The target was the bacillithiol system redox-active protein YtxJ from Bacteroidota: MNWINLTEDQQLEAIREESNNRPVVIFKHSTRCSISTMAKSRLERSNQPEHIDFYYLDLIKYRPLSNKIAEDFQVHHESPQVLLIKNGECIYEESHNGITMDEIAQMAAN

The starting design was a helical minibinder of 93 residues: NEEEIFELEESIEESISLISHLKFLEKQGLNPINFDFYRNFAARAFRDFSGEEAREFLSELEEYRGDIKALIELLKRVTERLRELLREARARQ

Structure prediction before any mutation:
Amino acid sequence: MNWINLTEDQQLEAIREESNNRPVVIFKHSTRCSISTMAKSRLERSNQPEHIDFYYLDLIKYRPLSNKIAEDFQVHHESPQVLLIKNGECIYEESHNGITMDEIAQMAAN
Amino acid sequence: NEEEIFELEESIEESISLISHLKFLEKQGLNPINFDFYRNFAARAFRDFSGEEAREFLSELEEYRGDIKALIELLKRVTERLRELLREARARQ
């Protein structure tokens, strides 16, 4: 996987703009939580779709940014969580054991 | 304070994730539990409890180590206590 680190508020504006041309995924990871790490490993063992960028957010280090994402995209915060962004909007979110690359790829094709 | 609230919120999210995983294992008919996940969670989260309460929850956690249903119910009770502590911390802010 080629993770893009999400560490700054201005990256959210870039993500919205990018999402007009290609799907973007934000993955919220709690580095203290074994379930979060299992979800991250599950994604990493999968084949990353070439046309989707995956952003990695460390929830422990960047909690205010995590809260801003929930507010800006109007998605209830969960941990772990993925948000799929297309055309500036979150069109799919999933958490915990439901996080799979197959579902992300399927939803991104819609 | 903000740090206390953050730690309680993270502990609640961890507990919910562990419950979700136990329910997944139960649904699949699986029994092997990586008990270190739960012991490590307890080491962090139970610091917010009184010594007596922490010891009681730890005793139950070890007693239930082979019992998925009992672990789920214990973690639900722990989560509710964490939510009570979070409400109290927010009220002090």

The site combined a nonpolar patch, formed by the target's helical residues Ile35 and Met38, with more polar surroundings: Arg63 on another helix, and loops carrying Arg32, Cys33, Ile60, Ser79, His96 and Asn97. The binder laid its first helix across this surface, with glutamates toward the arginines, while its second helix contributed Phe37 and Arg44. All structures and effects on binding described here are a prediction model's plausible estimates, not measurements.

## Trial 1: p.Glu14Gln

Were p.Glu14Gln adopted, the model predicted, the target would be held far more weakly. The binder's Glu14, on helix 1, had rested against the target's Arg32 and Cys33, and with glutamine no reliable pose emerged. Since the amide keeps nearly the same shape, the negative charge beside Arg32 was probably what mattered.

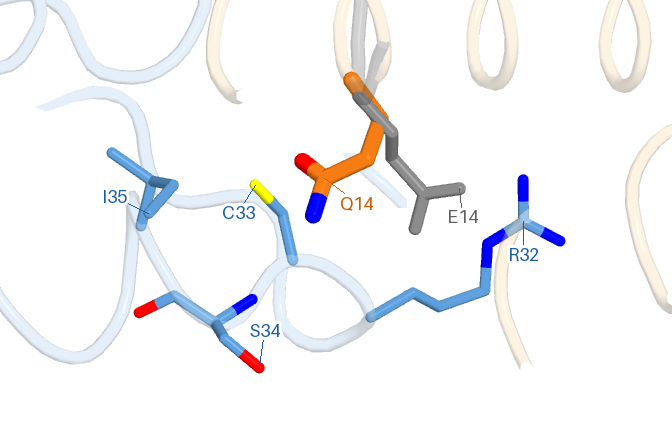
The p.Glu14Gln variant laid onto the earlier pose, with the old side chain gray, the new one orange, and target Arg32, Cys33, Ser34 and Ile35 blue. The close-ups each come from a single predicted structure, whose polar contacts are dashed; the text counts only contacts that most of the models share.

## Trial 2: p.Leu18Asp

Our calculations indicated that p.Leu18Asp strongly disfavored complex formation. One turn along helix 1, Leu18 had made a hydrophobic contact with the target's Ile35, whereas the variant could not be placed with confidence. A short carboxylate would presumably cover that isoleucine poorly and be costly to strip of water.

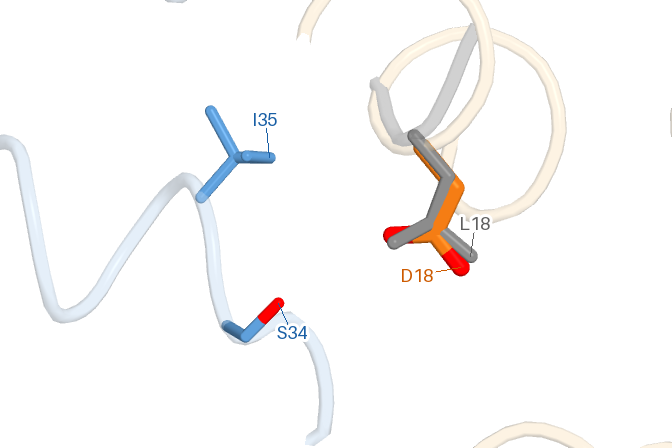
Substitution p.Leu18Asp beside target Ser34 and Ile35.

## Trial 3: p.Ser20Tyr

Variant p.Ser20Tyr, assessed against the target, showed essentially no change in predicted affinity and was not kept. Serine and tyrosine both lay against the target's His96. This helix 1 position apparently had room for a ring but gained nothing from it.

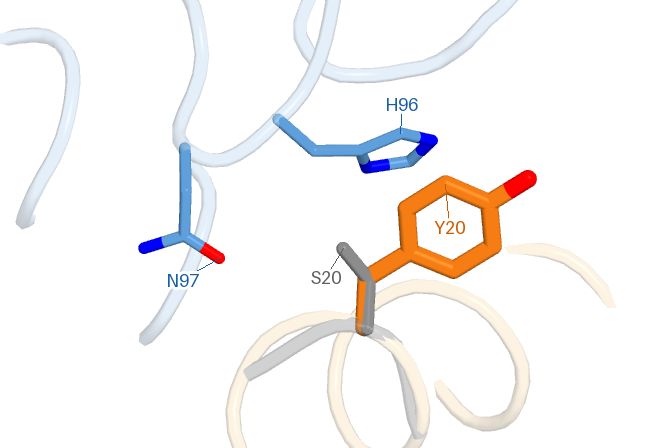
Substitution p.Ser20Tyr beside target His96 and Asn97.

## Trial 4: p.Phe37Ser

Variant p.Phe37Ser behaved in the model as a compromised binder. From helix 2, Phe37 had covered the target's Ser34, Ile35 and Met38; with serine, the binding mode became uncertain. The likely cost was the loss of a broad hydrophobic surface over that patch.

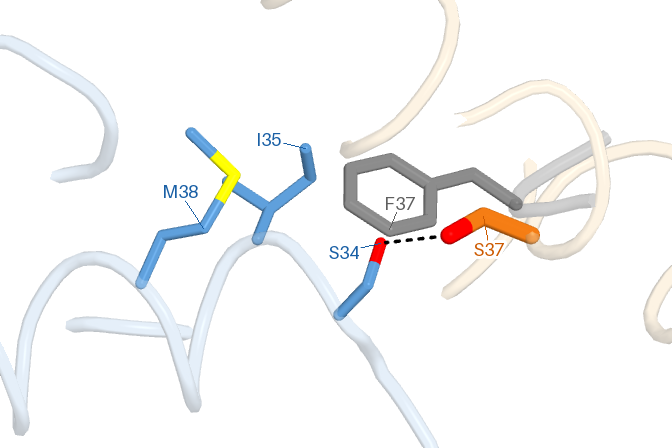
Substitution p.Phe37Ser with target Ser34, Ile35 and Met38.

## Trial 5: p.Phe24Leu

With p.Phe24Leu in place, the target was expected to be held more weakly. Phe24, late in helix 1, had leaned on the target's Asn97, and the leucine variant gave no dependable complex. Hydrophobicity alone seemed insufficient, perhaps because a flat ring meets the asparagine better than a shorter, branched chain does.

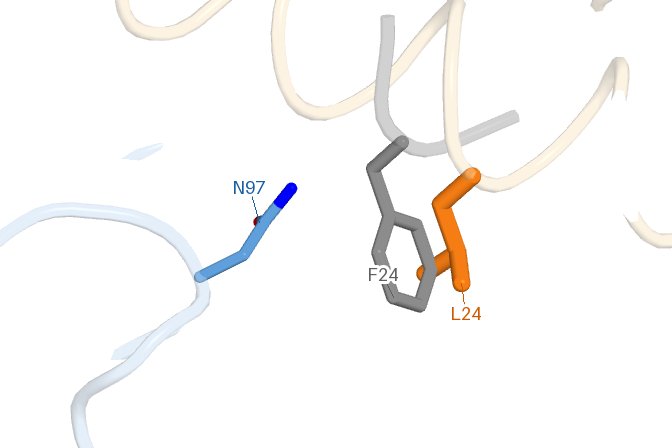
Substitution p.Phe24Leu next to target Asn97.

## Trial 6: p.Phe37Arg

The calculations indicated that p.Phe37Arg heavily disfavored the complex. The ring's contacts with target Ser34, Ile35 and Met38 gave way to no well-defined arrangement. Arginine has the bulk that serine lacked, yet fared worse, suggesting that a charge over this nonpolar patch added to the cost of losing the ring.

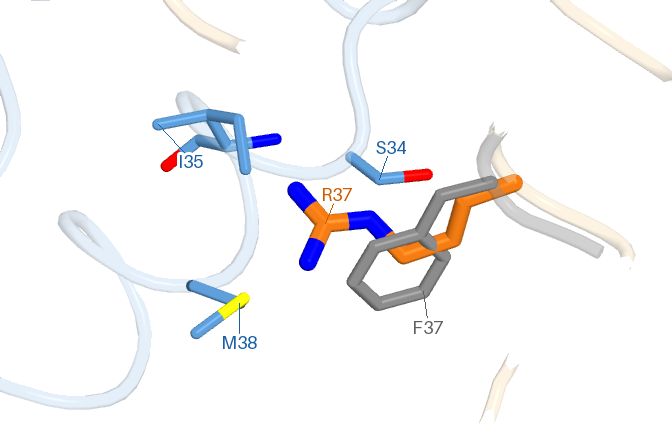
The p.Phe37Arg variant laid onto the earlier pose, with target Ser34, Ile35 and Met38.

## Trial 7: p.His21Ile

For variant p.His21Ile, the result was a large loss in computed affinity. His21 on helix 1 had touched the target's Ile35 and Met38, and the model could not settle the variant on the site. Isoleucine might seem a natural partner for those residues, but its β-branched shape may have fitted poorly, and it lacks the imidazole's capacity for hydrogen bonding.

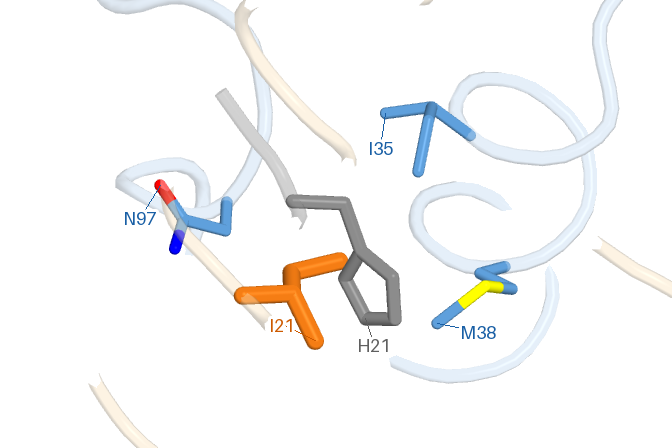
Substitution p.His21Ile among target Ile35, Met38 and Asn97.

## Trial 8: p.Ser17Trp

Variant p.Ser17Trp was modelled as a severely compromised binder. In the middle of helix 1, Ser17 had sat against the target's Ile35 and hydrogen-bonded to its His96 and the backbone of its Ser79. Tryptophan yielded no credible pose, most likely because the indole could not fit so confined a space.

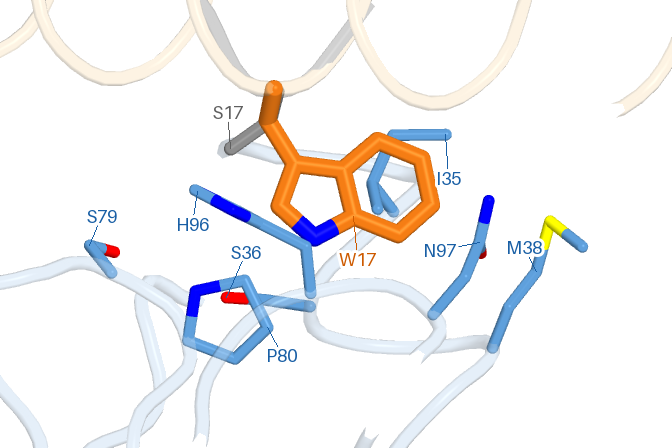
The p.Ser17Trp variant laid onto the earlier pose, with target residues including Ile35, Ser79, Pro80 and His96.

## Trial 9: p.Ile16Met

Had p.Ile16Met been adopted, the target would have been held about equally tightly, according to the prediction. Ile16 on helix 1 only grazed the target's His96, and methionine found no lasting partner. Elsewhere, binder His21 gained contact with target Asn97, while binder Phe6 lost contact with target Arg63. Position 16 looked peripheral.

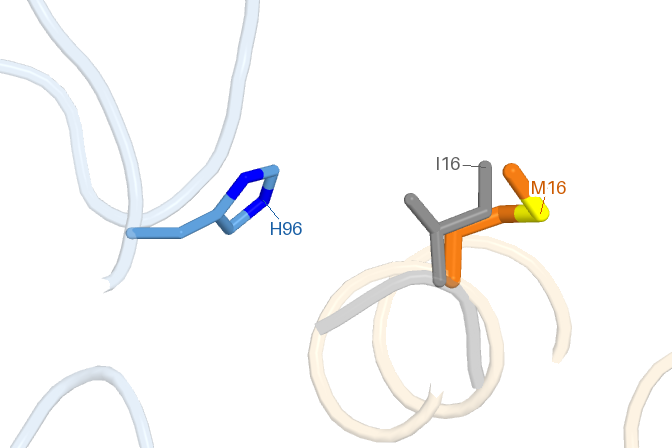
Substitution p.Ile16Met near target His96.

## Trial 10: p.Glu62Lys

Our calculations found p.Glu62Lys roughly neutral toward complex formation, and it was not retained. On helix 3, neither glutamate nor lysine engaged the target steadily, which probably explains why a charge reversal was tolerated. A hydrogen bond appeared between binder Ser11 and target Arg32, without evident benefit.

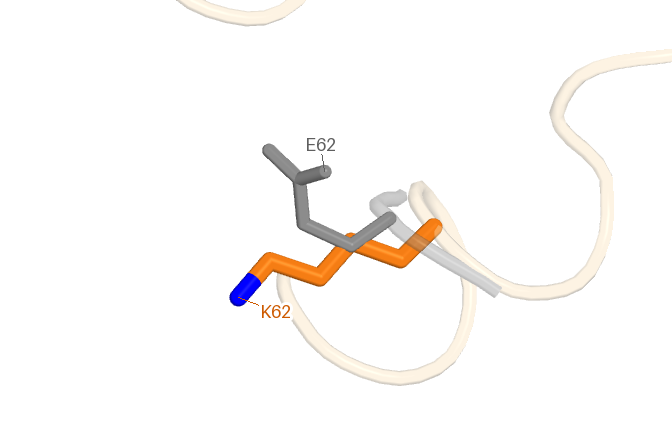
Substitution p.Glu62Lys, with no target residue close enough to be drawn.

## Trial 11: p.Leu18Lys

Variant p.Leu18Lys showed a large loss in predicted affinity, leaving the starting design as the running best. Where leucine had met the target's Ile35, lysine produced no trustworthy interface. Both charges had now fared badly here, pointing to a need for nonpolar contact.

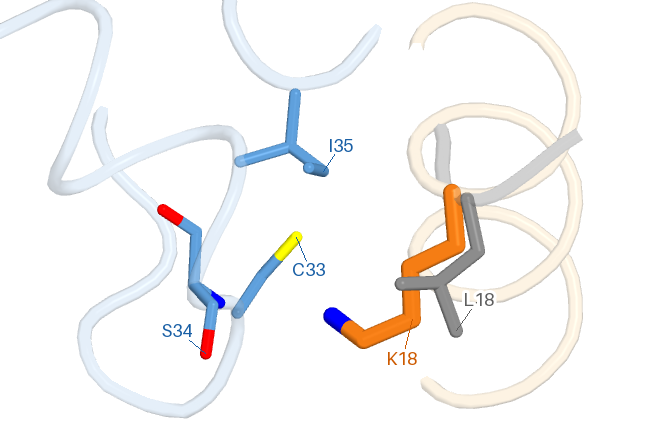
The p.Leu18Lys variant laid onto the earlier pose, with target Cys33, Ser34 and Ile35.

## Trial 12: p.Phe6Glu

Variant p.Phe6Glu behaved as an improved binder in the model and became the running best. Phe6, early in helix 1, had lain against the target's Ile60 and Arg63, whereas glutamate made no persistent contact. However, binder Glu10 now lay against target Arg32 and formed a salt bridge with it, and binder Ser20 hydrogen-bonded to target His96. Binder Ser17 lost its bond to the target's Ser79 backbone. Extra negative charge near the arginines may have helped, or removing the ring may have let the helix settle differently.

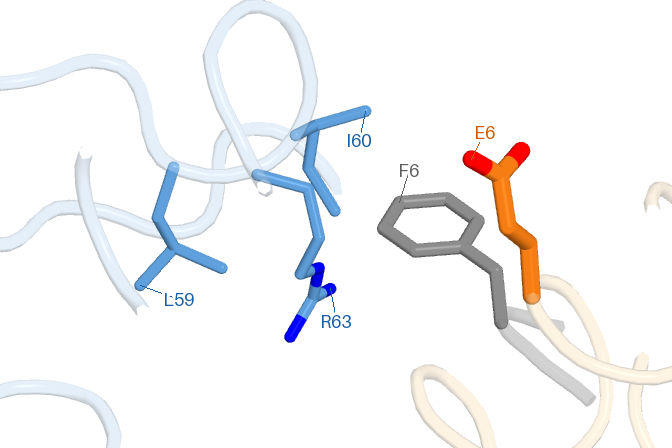
Substitution p.Phe6Glu with target Leu59, Ile60 and Arg63.

## Trial 13: p.Ser17Met

Were p.Ser17Met added to the new running best, the predicted hold on the target would be far weaker. Serine had still touched the target's Ile35, but methionine left the binder without a convincing placement. Even a flexible, nonpolar chain seemed too large here, in keeping with the tryptophan result.

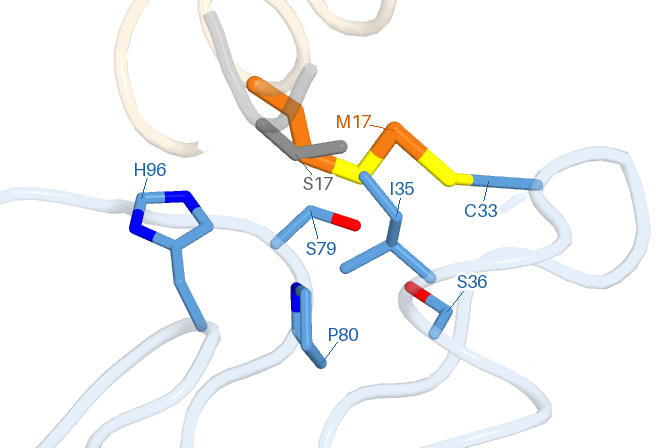
Substitution p.Ser17Met amid target residues including Cys33, Ile35, Ser79 and His96.

## Trial 14: p.Ser17Ala

Our calculations indicated that p.Ser17Ala strongly favored complex formation, and it was carried forward with p.Phe6Glu. Alanine touched the target's Ile35 just as serine had, so the contacts alone did not explain the gain. Plausibly, it fitted the tight space without burying a poorly satisfied hydroxyl, and its greater helix propensity may also have helped.

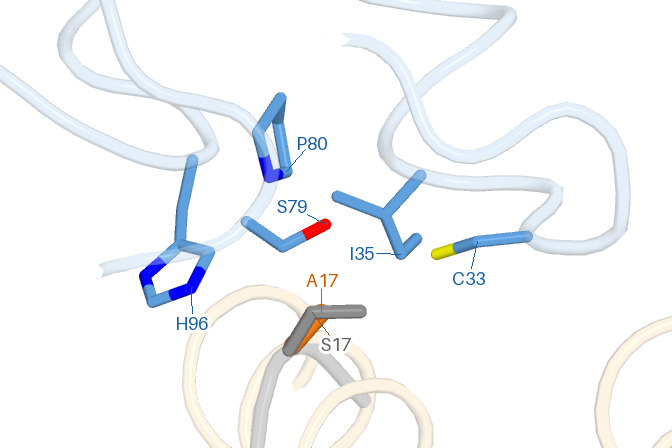
Substitution p.Ser17Ala with target Cys33, Ile35, Ser79, Pro80 and His96.

## Trial 15: p.Glu7Gln

Variant p.Glu7Gln lost computed affinity relative to the running best and was set aside. Glu7 on helix 1 had formed a salt bridge with the target's Arg32, while glutamine held no stable contact. As at position 14, the charge appeared to be the useful feature.

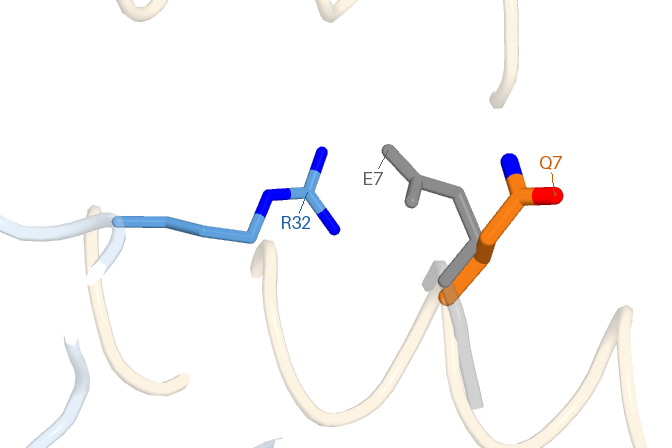
Substitution p.Glu7Gln beside target Arg32.

## Trial 16: p.Glu13Asp

Variant p.Glu13Asp was modelled as an improved binder and was kept. In the running best, Glu13 on helix 1 formed a salt bridge with the target's Arg63, hydrogen-bonded to its His77 and touched its Ser79. Aspartate preserved all of these, and binder Glu10 gained a hydrogen bond to target Ser30. The shorter side chain may have made the same interactions while giving up less conformational freedom.

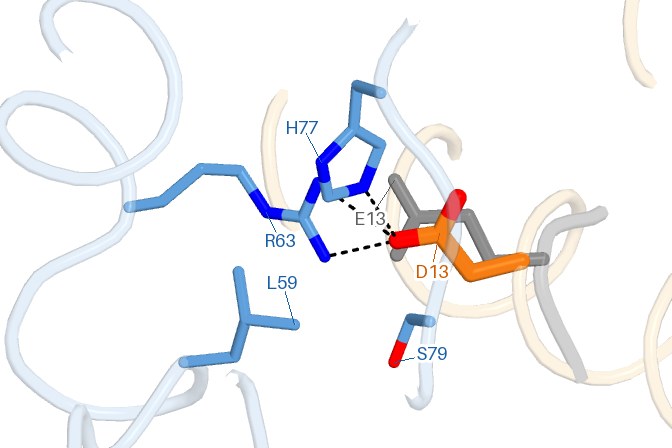
Substitution p.Glu13Asp with target Leu59, Arg63, His77 and Ser79.

## The best design and what the target favored

The best design overall combined p.Phe6Glu, p.Glu13Asp and p.Ser17Ala. It had a confidently modelled interface and was predicted to bind far better than the start.

Its sequence was: NEEEIEELEESIDESIALISHLKFLEKQGLNPINFDFYRNFAARAFRDFSGEEAREFLSELEEYRGDIKALIELLKRVTERLRELLREARARQ

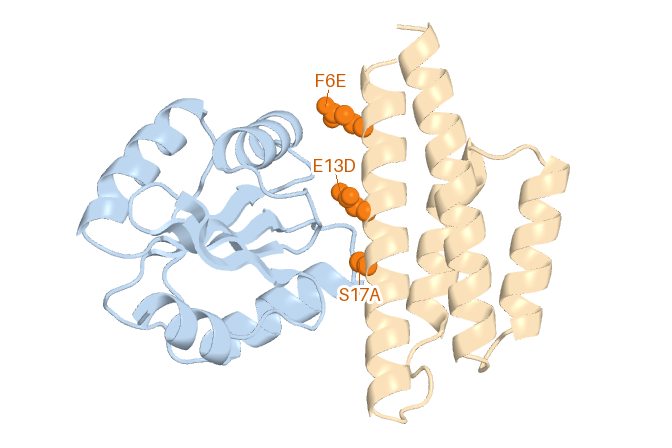
The whole final complex, with the target pale blue, the binder pale orange, and the side chains that differ from the start as orange spheres.

The predictions favored an acidic stretch of helix 1 facing the target's Arg32 and Arg63. In the final model, binder Glu7 and Glu14 formed salt bridges with Arg32, while Glu10 and Asp13 paired with Arg63, which Glu6 now also touched. Glutamate was preferred to phenylalanine at position 6, and aspartate to glutamate at 13.

Around the target's Ile35, they favored a close, largely nonpolar fit from the binder: a very small residue at 17, with alanine the best of those tried, leucine at 18 and phenylalanine at 37. The rings of binder His21 and Phe24 both met target Asn97, with His21 hydrogen-bonding to it. Positions 16, 20 and 62 tolerated the substitution tried at each. The changes to avoid, on these predictions, were neutralizing Glu7 or Glu14, adding bulk at 17, placing charge at 18 or 37, and giving up the rings at 21, 24 or 37.